Student: What is the target?

Tutor: It is an SCP2 domain-containing protein from a Gammaproteobacteria bacterium, possibly just one domain of it.

Student: And the site? Here is the target sequence: MTRDECREELRKNFFAAAATEYDVFIGLTVQDQQLCCHVSGEGIDFVTNPPDVNFSFKSWEAVWGLLLGDMDPIAAFMAGQFRSDGYLTLLFLVLAIFRSPNRPQIPD

The binder is a nanobody, starting as: QVQLVEYGGGSVQAGGYLRLSCVASGSISSIIYRGWYRQAPGKERELVASIIIFGRTFYADSVKGRFTISRDNAKNTVYLQMNSLKPEDTAVYYCAAFIASGGLQEYWGQGTQVTVSS

This is the structural model for those sequences.
């Protein structure tokens, strides 16, 4: 999976309902490649701005597995499958704004 | 602080079912992740199922299709429905809650024994 393939998967599966009160730049980094997502109530844009928080992953498959797949976020973090340079609470925003393509989310 | 109490453990025959519940009390508004972990004798504690604040659920491969996590936010309770139980499911089951406040703060229940006889 390439960065561009992962970007299009994220764009396709974006749901703005959980992001209405946010305006944030989220970085997703694999080695020397990055996606910077500008997330707001207006939607998601992929930009070159410096992120407010960055999550570092081993591969773009790992980005997909965490955000769109079935990887447990706490188990993945404790196993060292990604790193965060900021508050981990922003991960849960990221997990809320994407829906898995394989099953629907149940609103609370 | 958060207190977690598990209910519903016990002994059943293989193929049977149990429903565990975990009631949270205290400063519960900051909980972002609730889950069930289990530990069999001589093994490490492993994830069974979890649910995040926005309702997305996660399962270990060994329990997919047999176990279901759900919640009742009005009762501050998380449930684990365990169907088609196998002797391999025998373990102490722990309820967990995580708060993200500068870092991860983890809270655990005391555990409830589940024993599945062949």

Tutor: The site combines nonpolar helical residues of the target, including I74, F77, M78, F92 and L95, with a loop carrying the acidic D70 and D72. Numbering runs sequentially along each chain, without an antibody scheme. All structures here are predicted, and each substitution's effect is inferred from computation rather than measured.

Student: What does G102I do? The binder's G102, in CDR3, only grazes target Y87.

Tutor: It is expected to reduce affinity. No reliable binding pose emerges, so the cause is unclear, though a bulky, β-branched residue may restrict a loop that glycine leaves flexible.

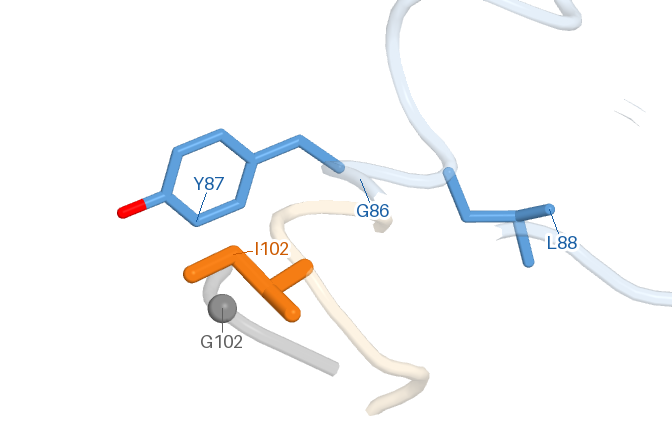
G102I laid onto the earlier pose near target G86, Y87 and L88, with the old side chain gray, the new one orange and target residues blue. Each close-up shows one of several predicted models, with close polar atoms joined by dashes; a bond that most other predictions lack is treated as absent in the text.

Student: Binder Y33, in CDR1, hydrogen-bonds to target D72 and rests against D72 and I74. What about Y33R?

Tutor: Affinity is expected to fall sharply, and the binder has no convincing placement. Arginine might seem a natural partner for aspartate, but a long, charged chain probably replaces the ring poorly beside nonpolar I74.

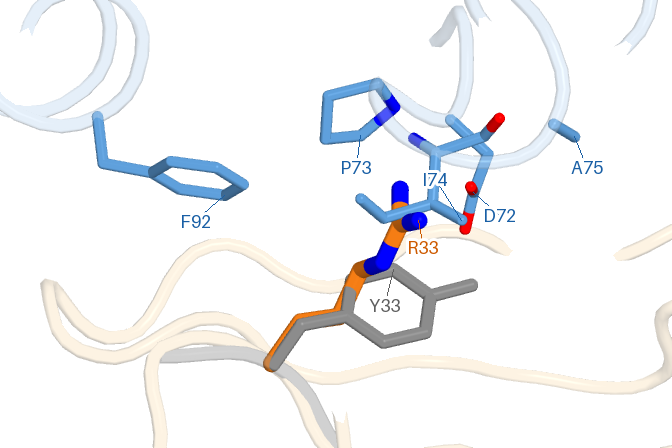
Y33R laid onto the earlier pose near target D72, P73 and I74.

Student: And Y33H, replacing that same tyrosine against target D72 and I74?

Tutor: This is expected to enhance affinity, and it becomes the best design so far. Histidine keeps the hydrogen bond and the same neighbours, while binder I52 gains contact with target P73. A smaller polar ring may let the surfaces settle together more snugly.

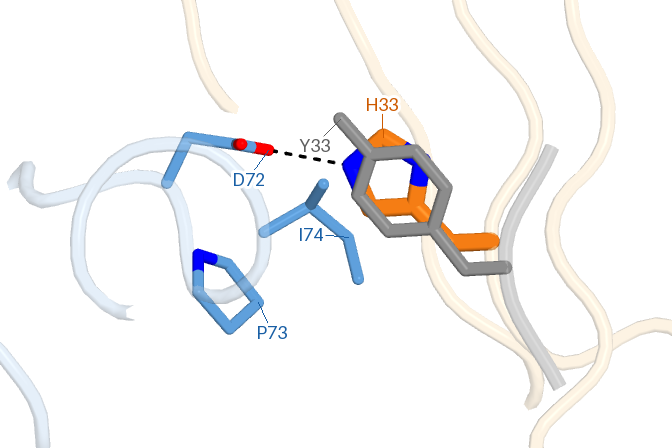
Y33H beside target D72, P73 and I74.

Student: With H33 in place, what happens with F54A? Binder F54, in CDR2, lies against target A96.

Tutor: Enhanced affinity is expected, so A54 is carried forward. Alanine still reaches A96, suggesting that a methyl group suffices and the phenyl ring is more bulk than this spot comfortably takes.

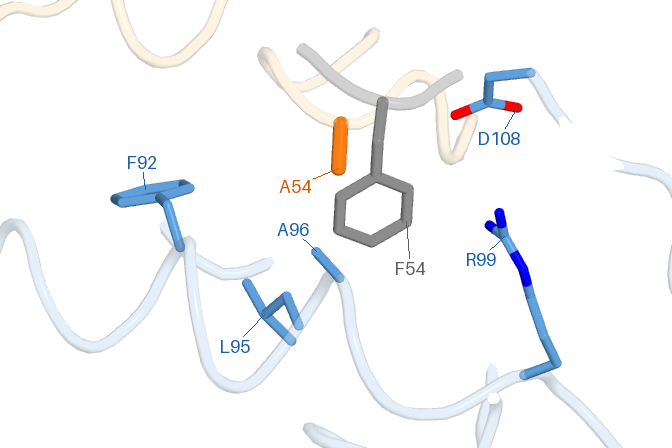
F54A near target F92, L95 and A96.

Student: Binder R56, also in CDR2, hydrogen-bonds to the backbone of target L66, L67 and L95. How does R56M fare?

Tutor: The substitution is expected to reduce affinity greatly, and the complex has no dependable pose. Methionine is also long and flexible, but it cannot donate hydrogen bonds to backbone carbonyls as arginine does, which likely explains the loss.

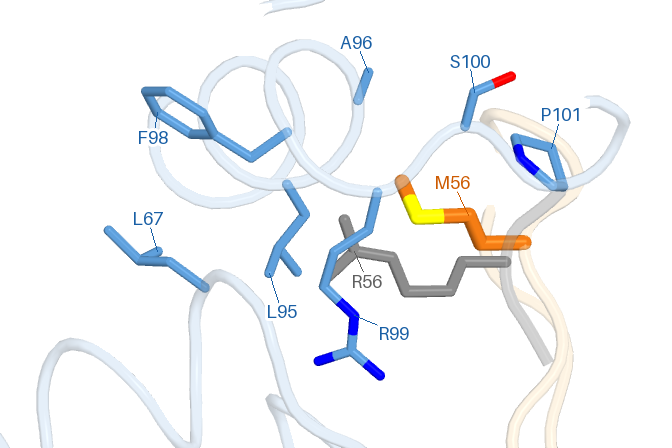
R56M near target L67, L95, A96 and F98.

Student: Binder F58, in CDR2, lies along target D70, M71, D72 and P73. What does F58Y do?

Tutor: It is expected to enhance affinity, giving the new best design so far. Tyrosine keeps those contacts and also reaches target R103. Its ring preserves the broad contact, while its hydroxyl plausibly suits the polar surroundings.

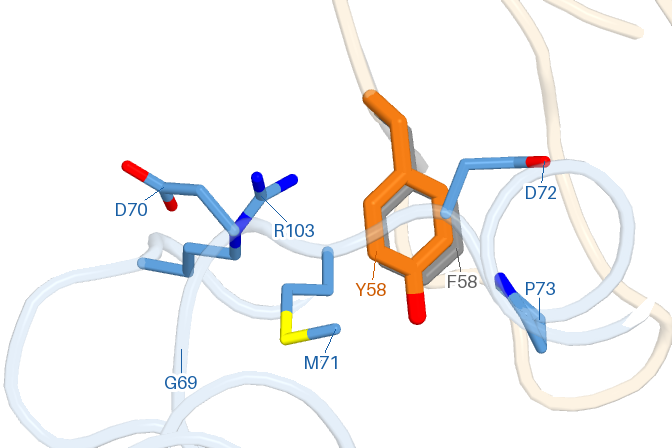
F58Y beside target D70, M71, D72, P73 and R103.

Student: In CDR3, binder L104 sits against target I74, F77 and M78. What about L104Q?

Tutor: A large reduction in affinity is expected. Glutamine makes no consistent contact with the target, and binder A100 loses touch with target L88. A polar amide is probably a poor match for this greasy patch.

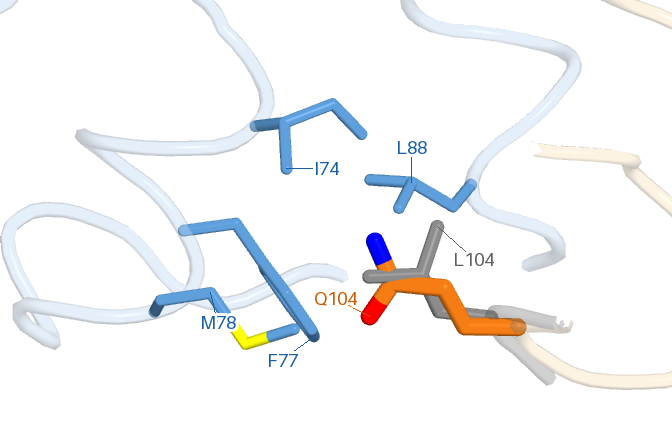
L104Q near target I74, F77, M78 and L88.

Student: Binder Y58 now covers target D70 through P73 and touches R103. What follows from Y58R?

Tutor: Expected affinity drops steeply, with no trustworthy pose. Despite the nearby aspartates, positive charge apparently cannot make up for losing the flat ring.

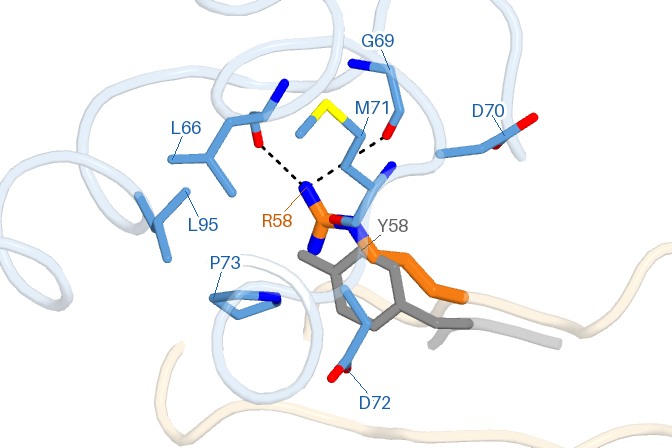
Y58R near target D70, M71, D72 and P73.

Student: Binder A54 touches target A96. How about A54L?

Tutor: That is expected to reduce affinity. Leucine still meets A96, but the contact between binder A100 and target L88 disappears. Since alanine also outperforms phenylalanine, extra bulk here may disturb how the rest of the binder sits.

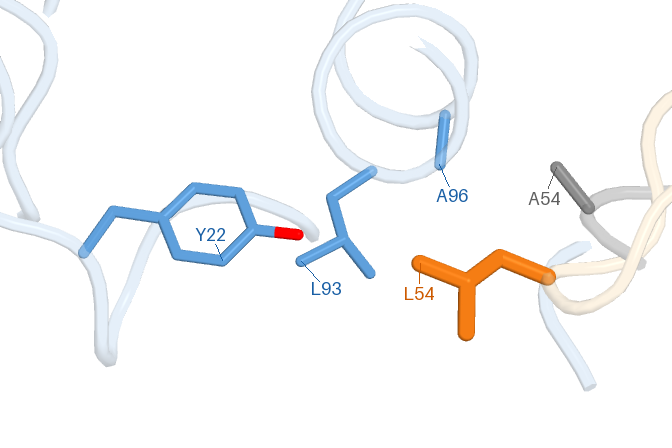
A54L near target Y22, L93 and A96.

Student: What does Y58N do to the binder's contact with target D70 through P73 and R103?

Tutor: It is expected to reduce affinity markedly. Asparagine retains only D72. Binder I52 loses target F92 and L95, binder R56 changes backbone partners, and binder I32 picks up target L91. The ring seems to help position its CDR2 neighbours.

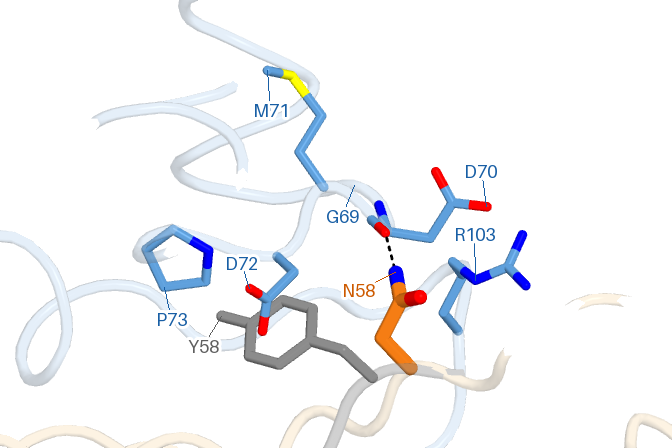
Y58N beside target D70, M71, D72, P73 and R103.

Student: Binder F98, in CDR3, presses against target I74 and M78. What about F98M?

Tutor: Here affinity is expected to be much lower, and the binder's placement becomes uncertain. Methionine is hydrophobic too, so the ring's rigid, broad shape probably matters as well.

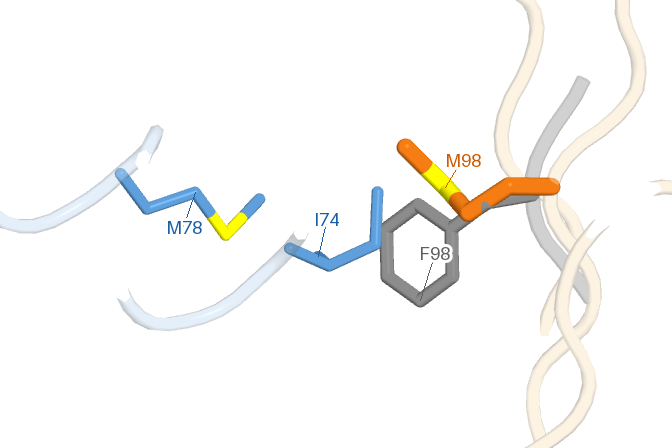
F98M laid onto the earlier pose near target I74 and M78.

Student: And Y58V, for the binder tyrosine that spans target D70 through P73 and meets R103?

Tutor: It is expected to reduce affinity severely, leaving no credible pose. Short, branched valine presumably cannot cover that stretch.

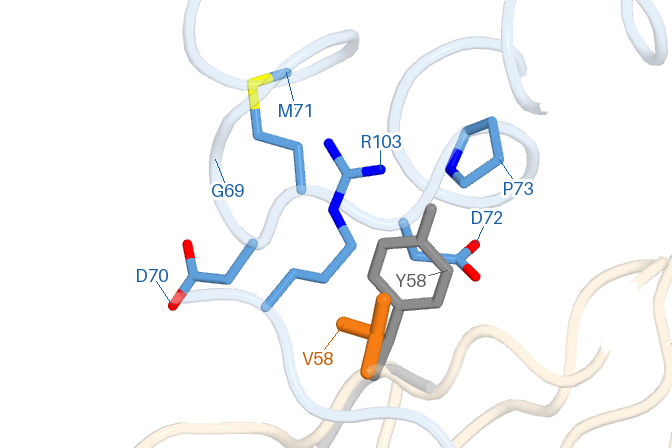
Y58V near target D70, M71, D72, P73 and R103.

Student: What about Y58A, at that same contact with the target's acidic loop?

Tutor: Again, a large loss of affinity is expected. Alanine touches only D72, and the binder shifts. Its I52 leaves target F92, its A54 leaves target A96, and its R56 changes backbone partners. A new contact between binder I51 and target I106 apparently does not compensate for the missing ring.

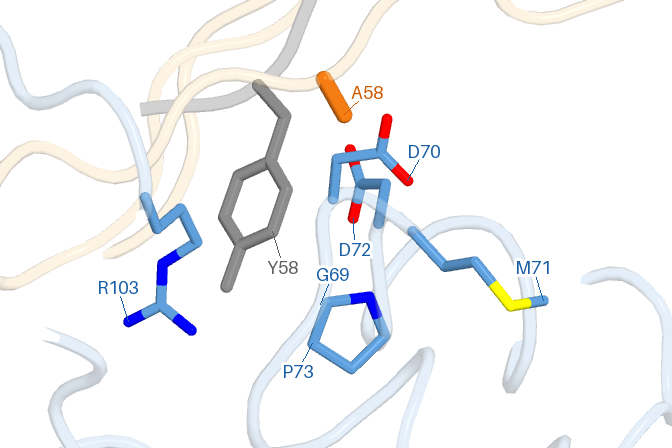
Y58A near target D70, M71, D72, P73 and R103.

Student: Binder I32, in CDR1, leans on target F92. What does I32V do?

Tutor: The change is expected to enhance affinity, and V32 joins the best design so far. Valine keeps the F92 contact with one carbon fewer. It may fit more easily, but the contacts do not explain the gain.

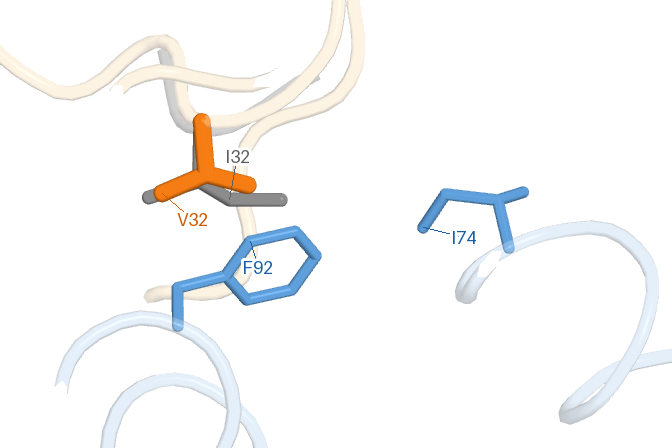
I32V near target I74 and F92.

Student: In this design, binder Y58 lies along target D70 through P73. How does Y58M compare?

Tutor: Reduced affinity is expected. Methionine holds on to D72 alone. Binder H33 gains target P73, while binder R56 gains a backbone hydrogen bond to target L66 but stops resting against L95. A flexible chain seems unable to reproduce the ring's coverage.

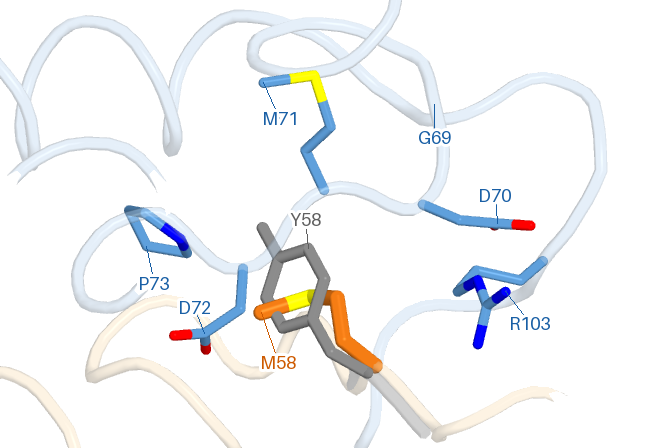
Y58M beside target D70, M71, D72 and P73.

Student: What about F98G, where the binder's phenylalanine meets target I74 and M78?

Tutor: It is expected to reduce affinity substantially. Glycine has no lasting contact with the target, and the binder moves. As with methionine, losing the ring probably removes a support for the interface.

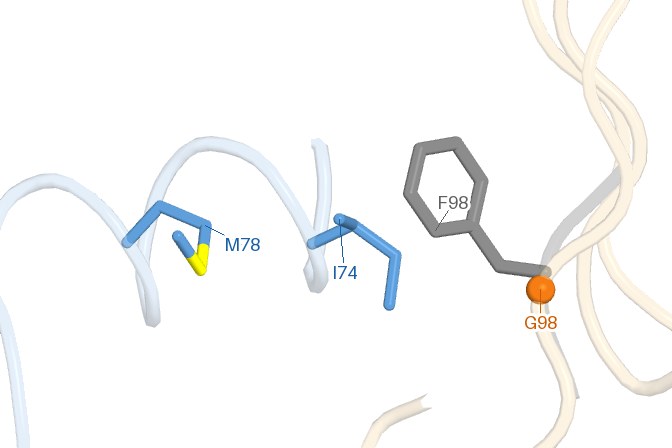
F98G near target I74 and M78.

Student: With V32 present, what does Y58N do in place of the binder's ring along target D70 through P73?

Tutor: Affinity is expected to decline, though less steeply than in the earlier comparison. Asparagine touches D72 and hydrogen-bonds to the backbone of D70 and M71. However, binder R56 trades target L67 and L95 for L66 and M71, and comes near the like-charged target R103. The new hydrogen bonds apparently cannot offset the lost ring and this rearrangement.

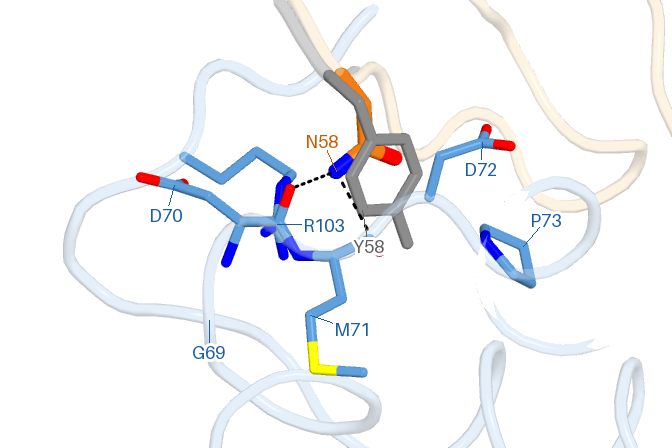
Y58N beside target D70, M71, D72 and R103.

Student: Binder G102 just brushes target Y87. What does G102E do?

Tutor: Affinity is expected to stay about the same, so glycine remains. Glutamate rests against Y87, binder S101 forms a backbone-to-backbone hydrogen bond with target L88, and binder L104 also reaches L88. More contacts need not improve a design. This also suggests that isoleucine's trouble lies in its shape or chemistry, since a sizeable side chain can fit.

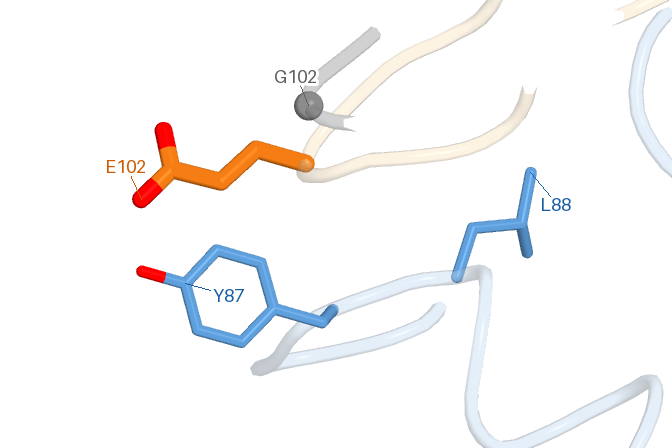
G102E beside target Y87 and L88.

Student: Which design is best overall?

Tutor: The one combining I32V, Y33H, F54A and F58Y. It is expected to have much greater affinity than the starting design, and its interface is predicted with confidence.

Its sequence is: QVQLVEYGGGSVQAGGYLRLSCVASGSISSIVHRGWYRQAPGKERELVASIIIAGRTYYADSVKGRFTISRDNAKNTVYLQMNSLKPEDTAVYYCAAFIASGGLQEYWGQGTQVTVSS

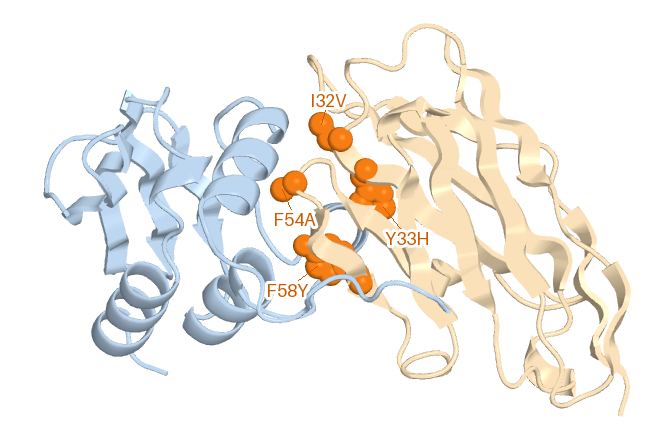
The whole final complex, with the target pale blue, the binder pale orange and the side chains that differ from the start as orange spheres.

Student: So what does this target want from a binder?

Tutor: At the target's acidic loop, the predictions favor rings: histidine at binder position 33, hydrogen-bonding to D72, and tyrosine at 58, lying along D70 through P73. Binder R56 supplies hydrogen bonds to the target's backbone. Binder L47 and S50 also meet D72, and binder K64 forms a salt bridge with D70, though no substitution tests those.

On the nonpolar surface, they favor the binder's aromatic F98 and hydrophobic L104 against target I74 and M78, with L104 also reaching F77. Compact side chains do better at binder positions 32 and 54: valine against target F92, and alanine against target A96.

They disfavor arginine at binder 33 or 58 despite the nearby acids, losing the ring at 58 or 98, methionine at 56, bulk at 54, isoleucine at 102 and a polar amide at 104.